The target is a DUF4375 domain-containing protein from Flavobacteriales.

Target sequence: MFTIFGKKKIKEETASNIFINNLLDTIEKGFPEIAGIINDSPEFVACPNISENNSEKFLLIIIAANLQFIPEQFNNCQDDRMLDLIYSQLAKVFGVEKERLEGLIKDYQNYIAKVNLPSKNTVYGISKAIFGKYELNQFQDEYFKNMKSPNPMFLKRLDDAIDCFIWNWTGFKDKYQVTQ

Starting antibody Fv, numbered sequentially along each chain: VH: QVQLLESGGKLVKPGGSLRLSCAASGFTFSDYDMIWIRQAPGKGLEWISYISDSGSIAIYADSLMGRFTISRDNAKNSLYLQMNSLRTEDTAVYYCAREPPPRTSSGDPYISFDHWGQGTLVTVSS VL: DIVMTQSPLSLPVTPGEPASISCRSSQSLLDSEGNNYLEWYLQKPGQSPQLLIYLASNLYSGVPDRFSGSGSGTDFTLKISRVEAEDAGVYYCMQSFFYPLTFGGGTKVEIK

This is the structural model for those sequences.
Amino acid sequence: MFTIFGKKKIKEETASNIFINNLLDTIEKGFPEIAGIINDSPEFVACPNISENNSEKFLLIIIAANLQFIPEQFNNCQDDRMLDLIYSQLAKVFGVEKERLEGLIKDYQNYIAKVNLPSKNTVYGISKAIFGKYELNQFQDEYFKNMKSPNPMFLKRLDDAIDCFIWNWTGFKDKYQVTQ
Amino acid sequence: QVQLLESGGKLVKPGGSLRLSCAASGFTFSDYDMIWIRQAPGKGLEWISYISDSGSIAIYADSLMGRFTISRDNAKNSLYLQMNSLRTEDTAVYYCAREPPPRTSSGDPYISFDHWGQGTLVTVSS
Amino acid sequence: DIVMTQSPLSLPVTPGEPASISCRSSQSLLDSEGNNYLEWYLQKPGQSPQLLIYLASNLYSGVPDRFSGSGSGTDFTLKISRVEAEDAGVYYCMQSFFYPLTFGGGTKVEIK
Repeated sequence: MFTIFGKKKIKEETASNIFINNLLDTIEKGFPEIAGIINDSPEFVACPNISENNSEKFLLIIIAANLQFIPEQFNNCQDDRMLDLIYSQLAKVFGVEKERLEGLIKDYQNYIAKVNLPSKNTVYGISKAIFGKYELNQFQDEYFKNMKSPNPMFLKRLDDAIDCFIWNWTGFKDKYQVTQ
Repeated sequence: QVQLLESGGKLVKPGGSLRLSCAASGFTFSDYDMIWIRQAPGKGLEWISYISDSGSIAIYADSLMGRFTISRDNAKNSLYLQMNSLRTEDTAVYYCAREPPPRTSSGDPYISFDHWGQGTLVTVSS
Repeated sequence: DIVMTQSPLSLPVTPGEPASISCRSSQSLLDSEGNNYLEWYLQKPGQSPQLLIYLASNLYSGVPDRFSGSGSGTDFTLKISRVEAEDAGVYYCMQSFFYPLTFGGGTKVEIK
């Protein structure tokens, strides 16, 4: 049995800012590795040649996937408040209208869910969404290209790399209490 | 004995940049969350930044958002504060301090800032 | 932000007499486990601050027992039963309940 700890108390706005800043930093520093995995994939017959500057689709996929976890991590209207704060902050960071960003992120969430059917594992959905959004089918051998299906070995390689882009709310909440 | 020693404070012009360091010894640095606190001449204490023991979580006072970056290097037992776009109101003595880890064996809750460094003076002036 | 208000701003004291410093927070610092997240620090002239009292009433190791802290919720008091010359300096309360952490404005204790 763990002893009872006094958790550090953090306002919802502060926790939202921490999440966003860390997620965006992780995406920025981590995307070159993802691009490298894609470009060096032995499952492809031609190099996709993804530029390290071509990160927008990856960024939106990762943000969309992470926001899917908020309702699971927070309850009783706190999830709605957290999502509202997150969208407000992201809109400021990107310099776009909040409502337009919400629409875009929801479109990405729908896309991730669609390409992942029948799976419910979000990590698998992310890898499949990367495959689709970066139009990687054209670089596959004729067998997979004609099936219009990602090579499972490529997906596994991406899945292994994607785990670090999922924010660990459980670990965060073990140390911090998020409150209004 | 627990020691925290700040360094890097000097005179800089407004708009300039400066990096402060805090060297830790006498304890397991990687077990402790760390903070920066400042004190303008003749004024009170102001908490400015926090970093978790792993360095993965940083929190800043609202007035400093975007200009200061806290970081740590646990292999070197060192804490850092990168200060950019300095203003005259940033003139202060800057202290580092440690926060003991949450209690696991004693049952006592969180104890704030039990050890402070000696401070390093930053002067921002034309 | 939690605003911390100290009184008095200045406290001249005759050696050997008691002293009392008040700290009020704009929000309760009491958690569901009965802890009050309020600390007291002393900054002696030319020195960095030193911890005196943690969690409102607990004396930090090595601090003389003439110091005591009391209070709960929003109202807290630091008492010095018999002031000594070495007690001169500025006393700060601080809340450790929420980030950002905030300090009171300070109470300067002067020896007459």

All structures and effects described here come from comparing computed models, and none has been measured.

## Heavy I57M

Heavy Ile57, in CDR-H2, lies against target Ile18, Trp167, Phe172 and Tyr176. What does I57M do to this hydrophobic contact?

Prediction: The mutant ranks far worse than the starting design, and no reliable complex emerges. Methionine is also nonpolar, but its long, flexible chain may fit less well than compact isoleucine.

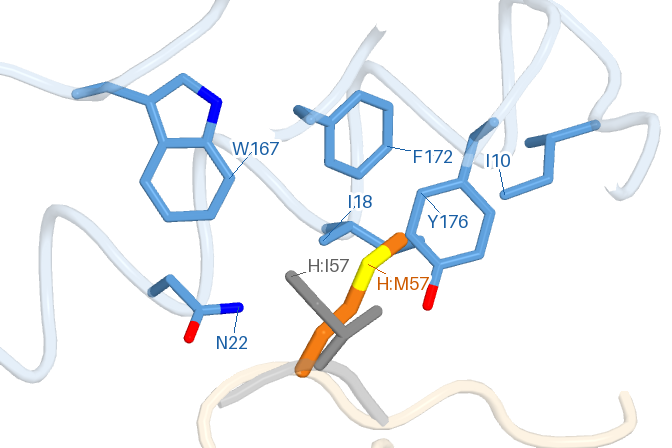
Heavy I57M overlaid on the earlier pose near target Ile18, Trp167, Phe172 and Tyr176, with the old side chain gray, the new one orange and target residues blue. Dashes in these pictures mark polar contacts in a single prediction; the description keeps to bonds found in a majority of the models.

## Heavy I57L

How does I57L, which replaces heavy Ile57 with its isomer, fare against the same patch?

Prediction: It too is computed to be highly unfavorable, with no dependable pose. Leucine branches one carbon farther from the backbone, so both results suggest that shape matters here as well as hydrophobicity.

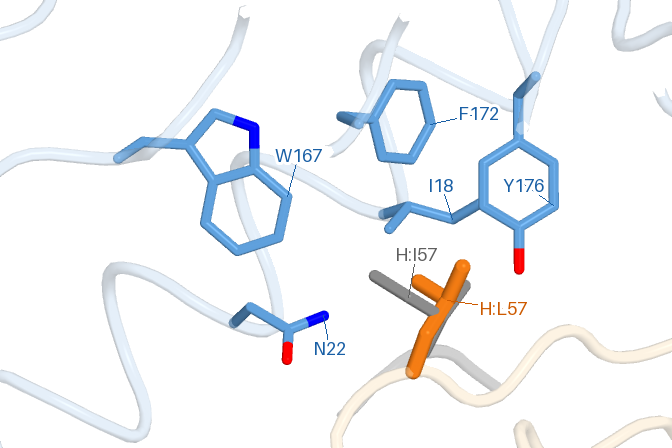
Heavy I57L overlaid on the earlier pose near target Ile18, Trp167, Phe172 and Tyr176.

## Light Y99R

Light Tyr99, in CDR-L3, rests on target Lys8 and Ile10 and makes a backbone-to-backbone hydrogen bond with target Lys9. What follows from Y99R?

Prediction: The modelled interface deteriorates sharply, leaving the binder's placement uncertain. Arginine removes an aromatic ring and brings positive charge to a lysine-rich stretch, and either could be costly.

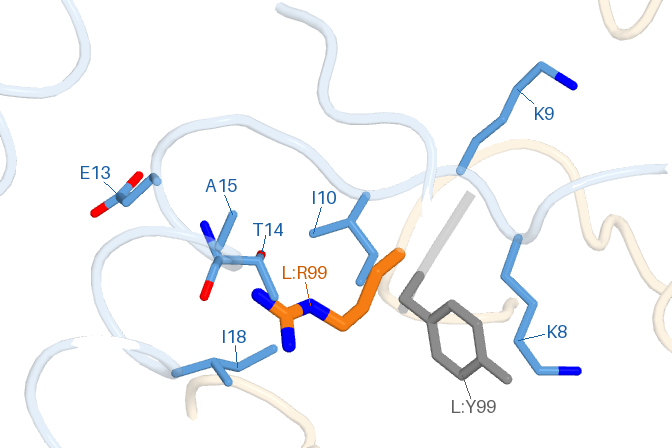
Light Y99R overlaid on the earlier pose near target Lys8, Lys9 and Ile10.

## Heavy D33P

Heavy Asp33, in CDR-H1, forms salt bridges with target Lys8 and Lys175. What is the effect of D33P?

Prediction: This mutant is expected to be a much weaker binder, and it has no trustworthy pose. Proline cannot pair with either lysine, and its ring may also distort the backbone.

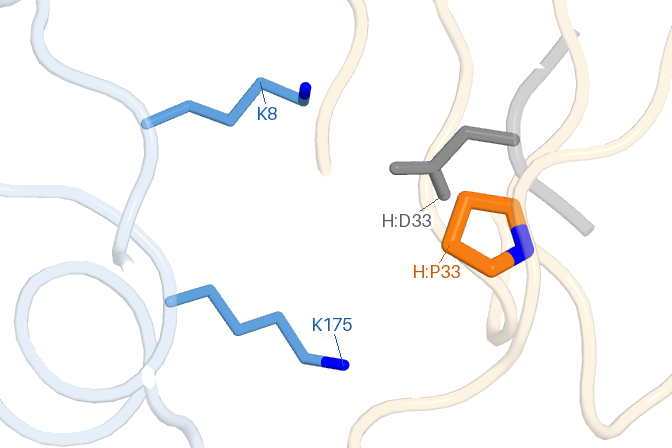
Heavy D33P with target Lys8 and Lys175.

## Heavy I59R

Heavy Ile59, in CDR-H2, contacts target Ile18. How does the interface respond to I59R?

Prediction: The design ranks much worse, again without a settled complex. A long, charged side chain probably suits this nonpolar surface poorly. The starting design remains the best so far.

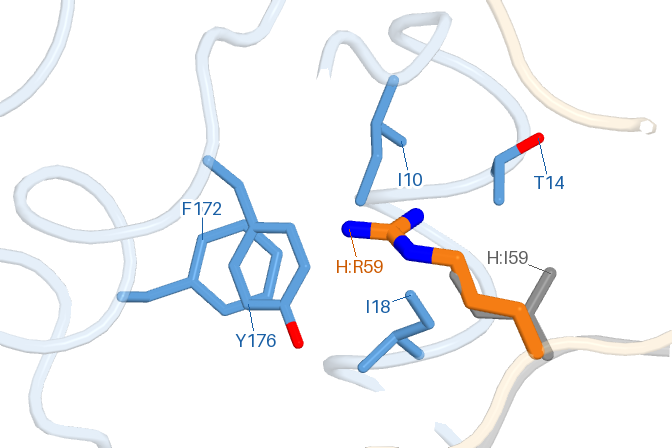
Heavy I59R overlaid on the earlier pose near target Ile10, Ile18, Phe172 and Tyr176.

## Light E33Y

Light Glu33, in CDR-L1, only grazes target Ile4. What happens with E33Y?

Prediction: Predicted affinity increases, and this becomes the best design so far. Tyr33 lies against target Ile4, Phe5 and Gly6. Light Asp31 and Asn35 gain hydrogen bonds to the backbone of target Gly6 and Ile4, respectively, and light Leu55 meets target Phe5. A neutral side chain plausibly suits this greasy loop better than a carboxylate.

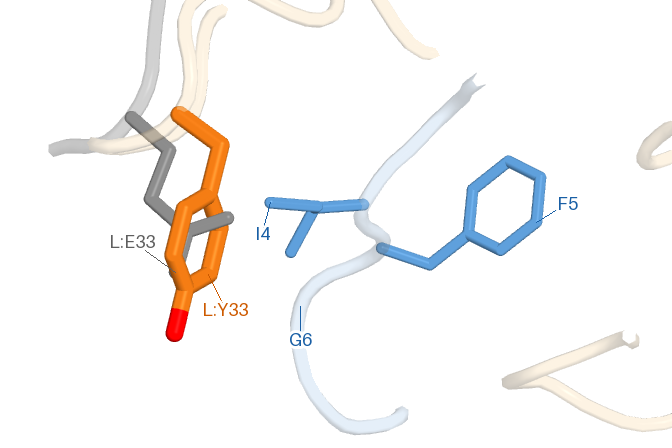
Light E33Y with target Ile4, Phe5 and Gly6.

## Heavy P102M and light Y33M

Heavy Pro102, in CDR-H3, now just brushes target Phe5, while light Tyr33 covers target Ile4 through Gly6. How do P102M and Y33M perform together?

Prediction: The pair is computed to be unfavorable against the best design so far. Neither methionine holds a steady contact, and the pose moves. Heavy Arg103 and Pro109 reach target Gly6, but heavy Tyr110 leaves target Phe5 and light Asp31 loses its hydrogen bond. The two substitutions' effects cannot be separated here.

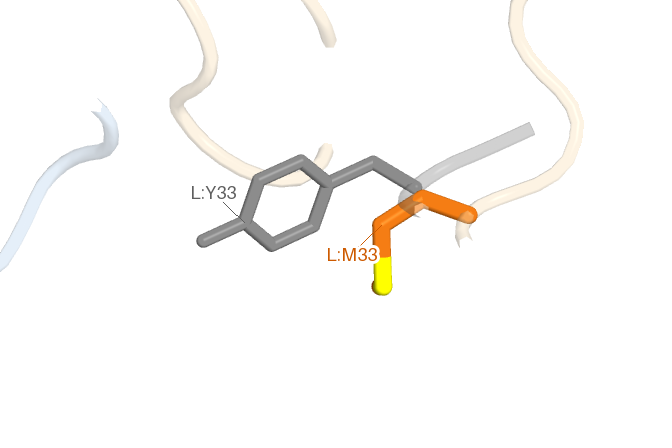
Light Y33M with the old binder overlaid on the new pose and no target residue near enough to draw.

## Light Y99L

Light Tyr99 still contacts target Lys8 and Ile10, with its backbone bonded to target Lys9. What does Y99L bring?

Prediction: Predicted affinity decreases greatly. Leucine keeps the same partners and the backbone hydrogen bond, so the contacts do not explain the drop. Alongside arginine, it hints that a flat aromatic ring matters.

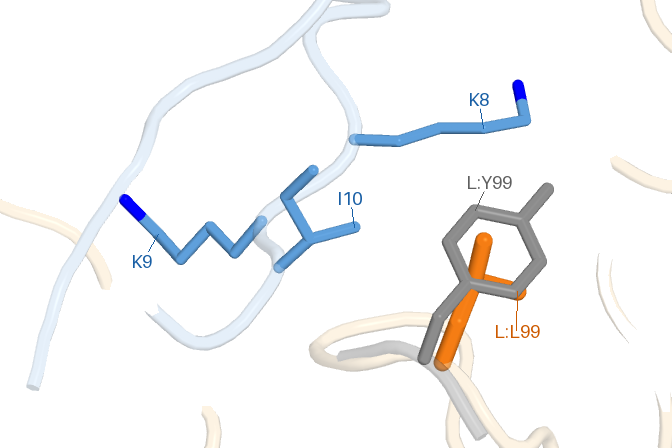
Light Y99L with target Lys8, Lys9 and Ile10.

## Light Y33N and Y54W

Light Tyr33 sits on target Ile4, Phe5 and Gly6, whereas light Tyr54, in the framework, has no consistent target contact. Where do Y33N and Y54W leave the design?

Prediction: It ranks about level with the best design so far, which is retained. Asn33 only skims target Ile4 and Phe5, Trp54 grazes target Thr3, and light Asp31 loses its bond to target Gly6. Perhaps tryptophan compensates, or perhaps removing glutamate matters more at position 33 than adding a ring.

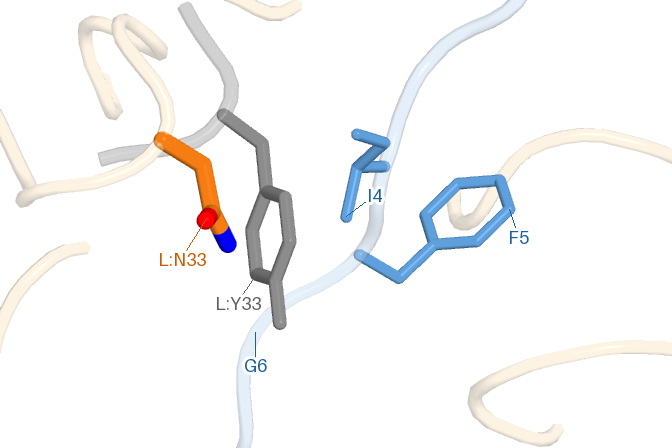
Light Y33N with target Ile4, Phe5 and Gly6.

## Heavy P102Y

Heavy Pro102 makes only a glancing contact with target Phe5. What comes of P102Y?

Prediction: The modelled interface deteriorates. Tyrosine finds no steady partner, heavy Asp33 loses its salt bridge to target Lys175, and heavy Tyr50 stops packing against target Lys8 and Tyr176. These losses elsewhere suggest that proline helps shape CDR-H3 and thereby seat the binder.

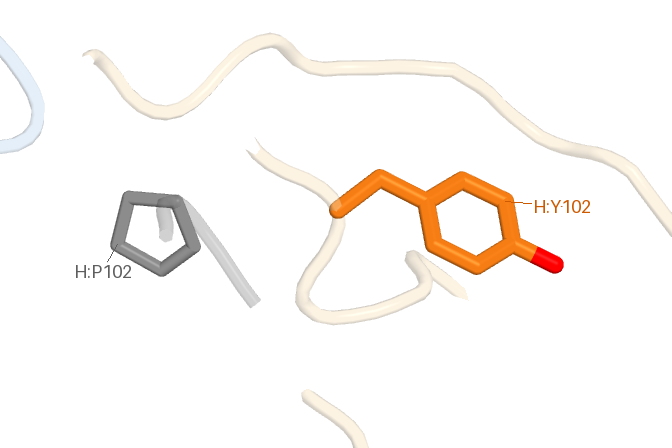
Heavy P102Y with the old binder overlaid on the new pose and no target residue near enough to draw.

## Heavy Y50D

Heavy Tyr50, in CDR-H2, touches target Lys8 and Tyr176 and hydrogen-bonds to the latter. What difference does Y50D make?

Prediction: Predicted affinity is essentially unchanged, and the substitution is not carried forward. Asp50 makes no lasting contact, and the salt bridges from heavy Asp33 to target Lys8 and heavy Asp53 to target Lys175 disappear. New packing, including heavy Ile59 on target Tyr176 and heavy Tyr110 on target Lys8, may offset these losses.

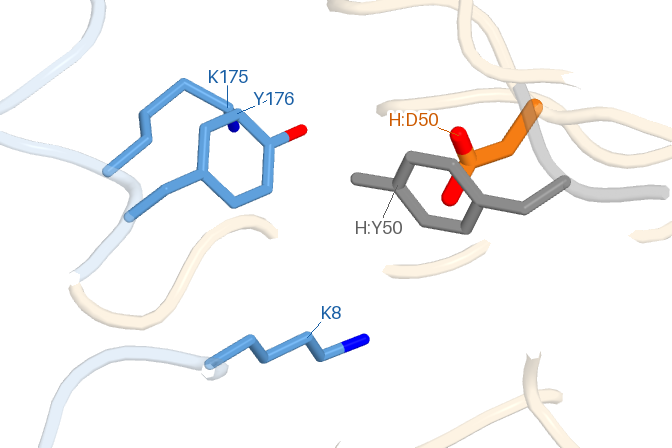
Heavy Y50D with target Lys8, Lys175 and Tyr176.

## Light Y99F

Light Tyr99 lies on target Lys8 and Ile10, bonded through its backbone to target Lys9. What happens when Y99F removes its hydroxyl?

Prediction: The mutant is expected to be a stronger binder and becomes the best design so far. Phe99 keeps those contacts and adds target Tyr176. Light Ser96 gains a backbone hydrogen bond to target Lys8, and heavy Ile59 reaches target Ile10, although the heavy Asp33 bridge to target Lys8 and the heavy Asp53 bridge to target Lys175 lapse. Phenylalanine supplies the ring that arginine and leucine lack, and may settle more easily without a polar tip.

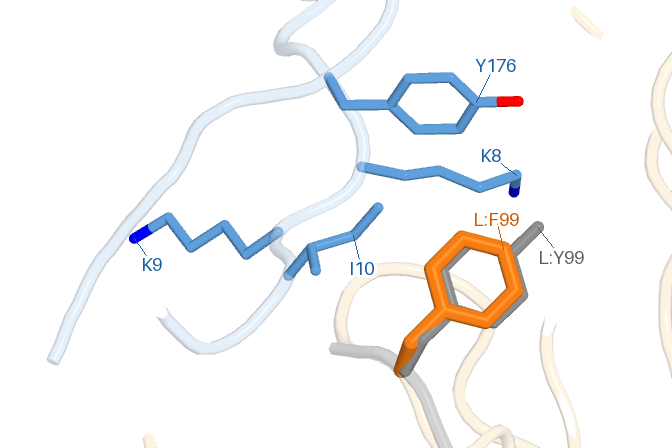
Light Y99F with target Lys8, Lys9, Ile10 and Tyr176.

## Heavy S56N and light Y37R

Heavy Ser56, in CDR-H2, makes a backbone hydrogen bond to target Asn22, and light Tyr37, in CDR-L1, hydrogen-bonds to the backbone of target Gly6. How do S56N and Y37R fare together?

Prediction: The modelled interface improves, and both substitutions join the best design so far. Both hydrogen bonds persist, and light Leu55 regains contact with target Phe5. Arg37 also puts a like charge near target Lys8, so the contacts explain the gain poorly, and neither substitution can be credited alone.

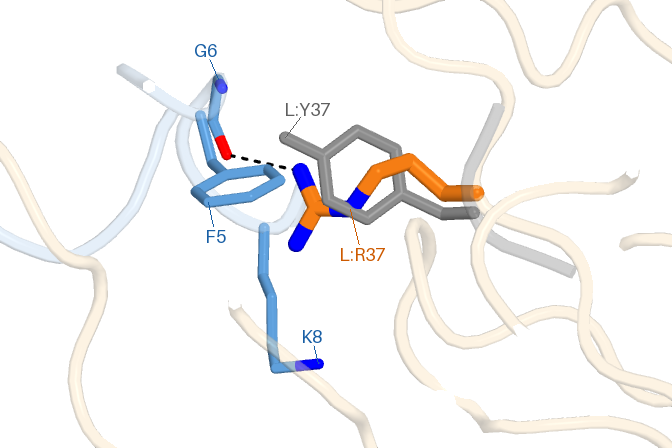
Light Y37R with target Phe5, Gly6 and Lys8.

## Light F97L and F98D

Light Phe97 and Phe98, in CDR-L3, both press against target Lys9, and Phe97 also pairs with its backbone. What results from F97L with F98D?

Prediction: The mutant ranks far worse and yields no credible pose. Aspartate might seem a natural partner for lysine, but the rings may be needed to cover its hydrocarbon stem or support CDR-L3. Either substitution could be responsible.

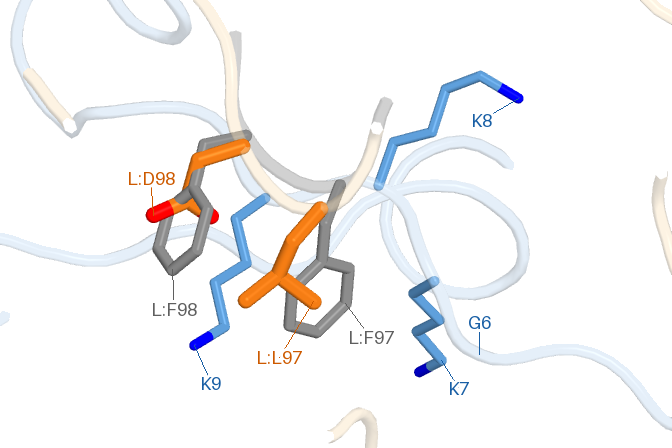
Light F97L and F98D with target Gly6, Lys7, Lys8 and Lys9.

## Heavy P102L

In the best design so far, heavy Pro102 rests against target Phe5. What does P102L do?

Prediction: It is computed to be strongly unfavorable. Leucine has no steady contact, and the binder shifts. Heavy Asp33 recovers its bridge to target Lys8, but heavy Asn56 loses target Asn22, heavy Tyr110 leaves target Phe5, and light Asp31 loses its bond to target Gly6. As with tyrosine, and possibly methionine, the likely cause is loss of proline's hold on the loop's shape.

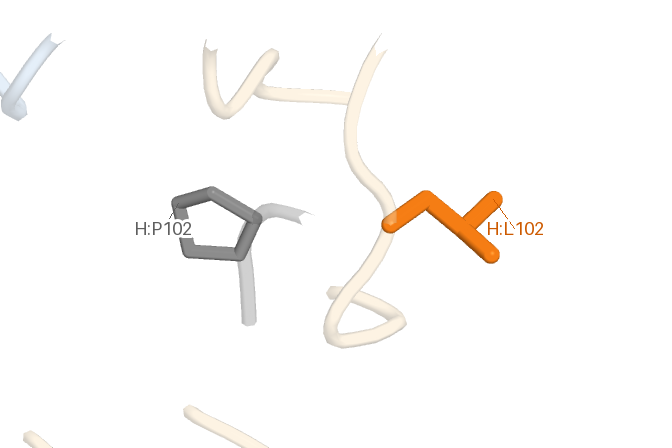
Heavy P102L with the old binder overlaid on the new pose and no target residue near enough to draw.

## What the target asks of a binder

The best design overall carries heavy S56N and light E33Y, Y37R and Y99F. It ranks far better than the start, and its interface is modelled with confidence.

Final sequence: VH: QVQLLESGGKLVKPGGSLRLSCAASGFTFSDYDMIWIRQAPGKGLEWISYISDSGNIAIYADSLMGRFTISRDNAKNSLYLQMNSLRTEDTAVYYCAREPPPRTSSGDPYISFDHWGQGTLVTVSS VL: DIVMTQSPLSLPVTPGEPASISCRSSQSLLDSYGNNRLEWYLQKPGQSPQLLIYLASNLYSGVPDRFSGSGSGTDFTLKISRVEAEDAGVYYCMQSFFFPLTFGGGTKVEIK

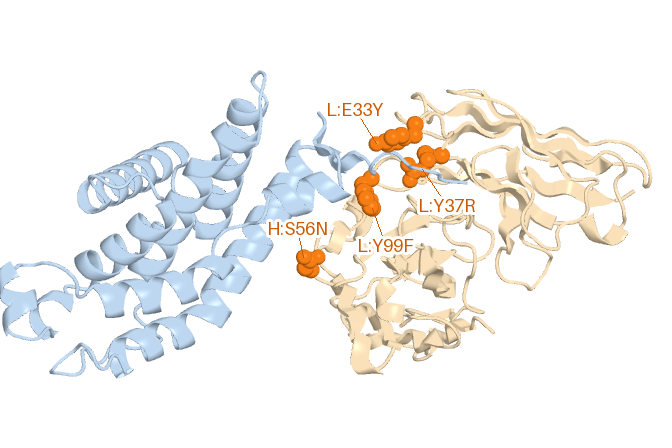
The whole final complex, with the target pale blue, the binder pale orange and side chains that differ from the start as orange spheres.

The predictions favor isoleucine at heavy 57 and 59, facing the hydrophobic surface around target Ile18. They favor aromatic rings at light 97 to 99 along target Lys8 and Lys9, with phenylalanine at 99 and backbone pairing to Lys9. The target loop from Ile4 to Gly6 appears to prefer a neutral residue such as tyrosine at light 33, supported by hydrogen bonds from light Asp31, Asn35 and Arg37.

In the final model, heavy Asp33 and Asp53 pair with target Lys175, and heavy Glu99 with target Lys8. Individual salt bridges can lapse without a predicted penalty, however, and heavy Tyr50 seems replaceable.

The predictions argue against replacing heavy Pro102, putting proline at heavy 33 or arginine at heavy 59 or light 99, and assuming that one hydrophobic side chain can stand in for another at heavy 57 or light 99.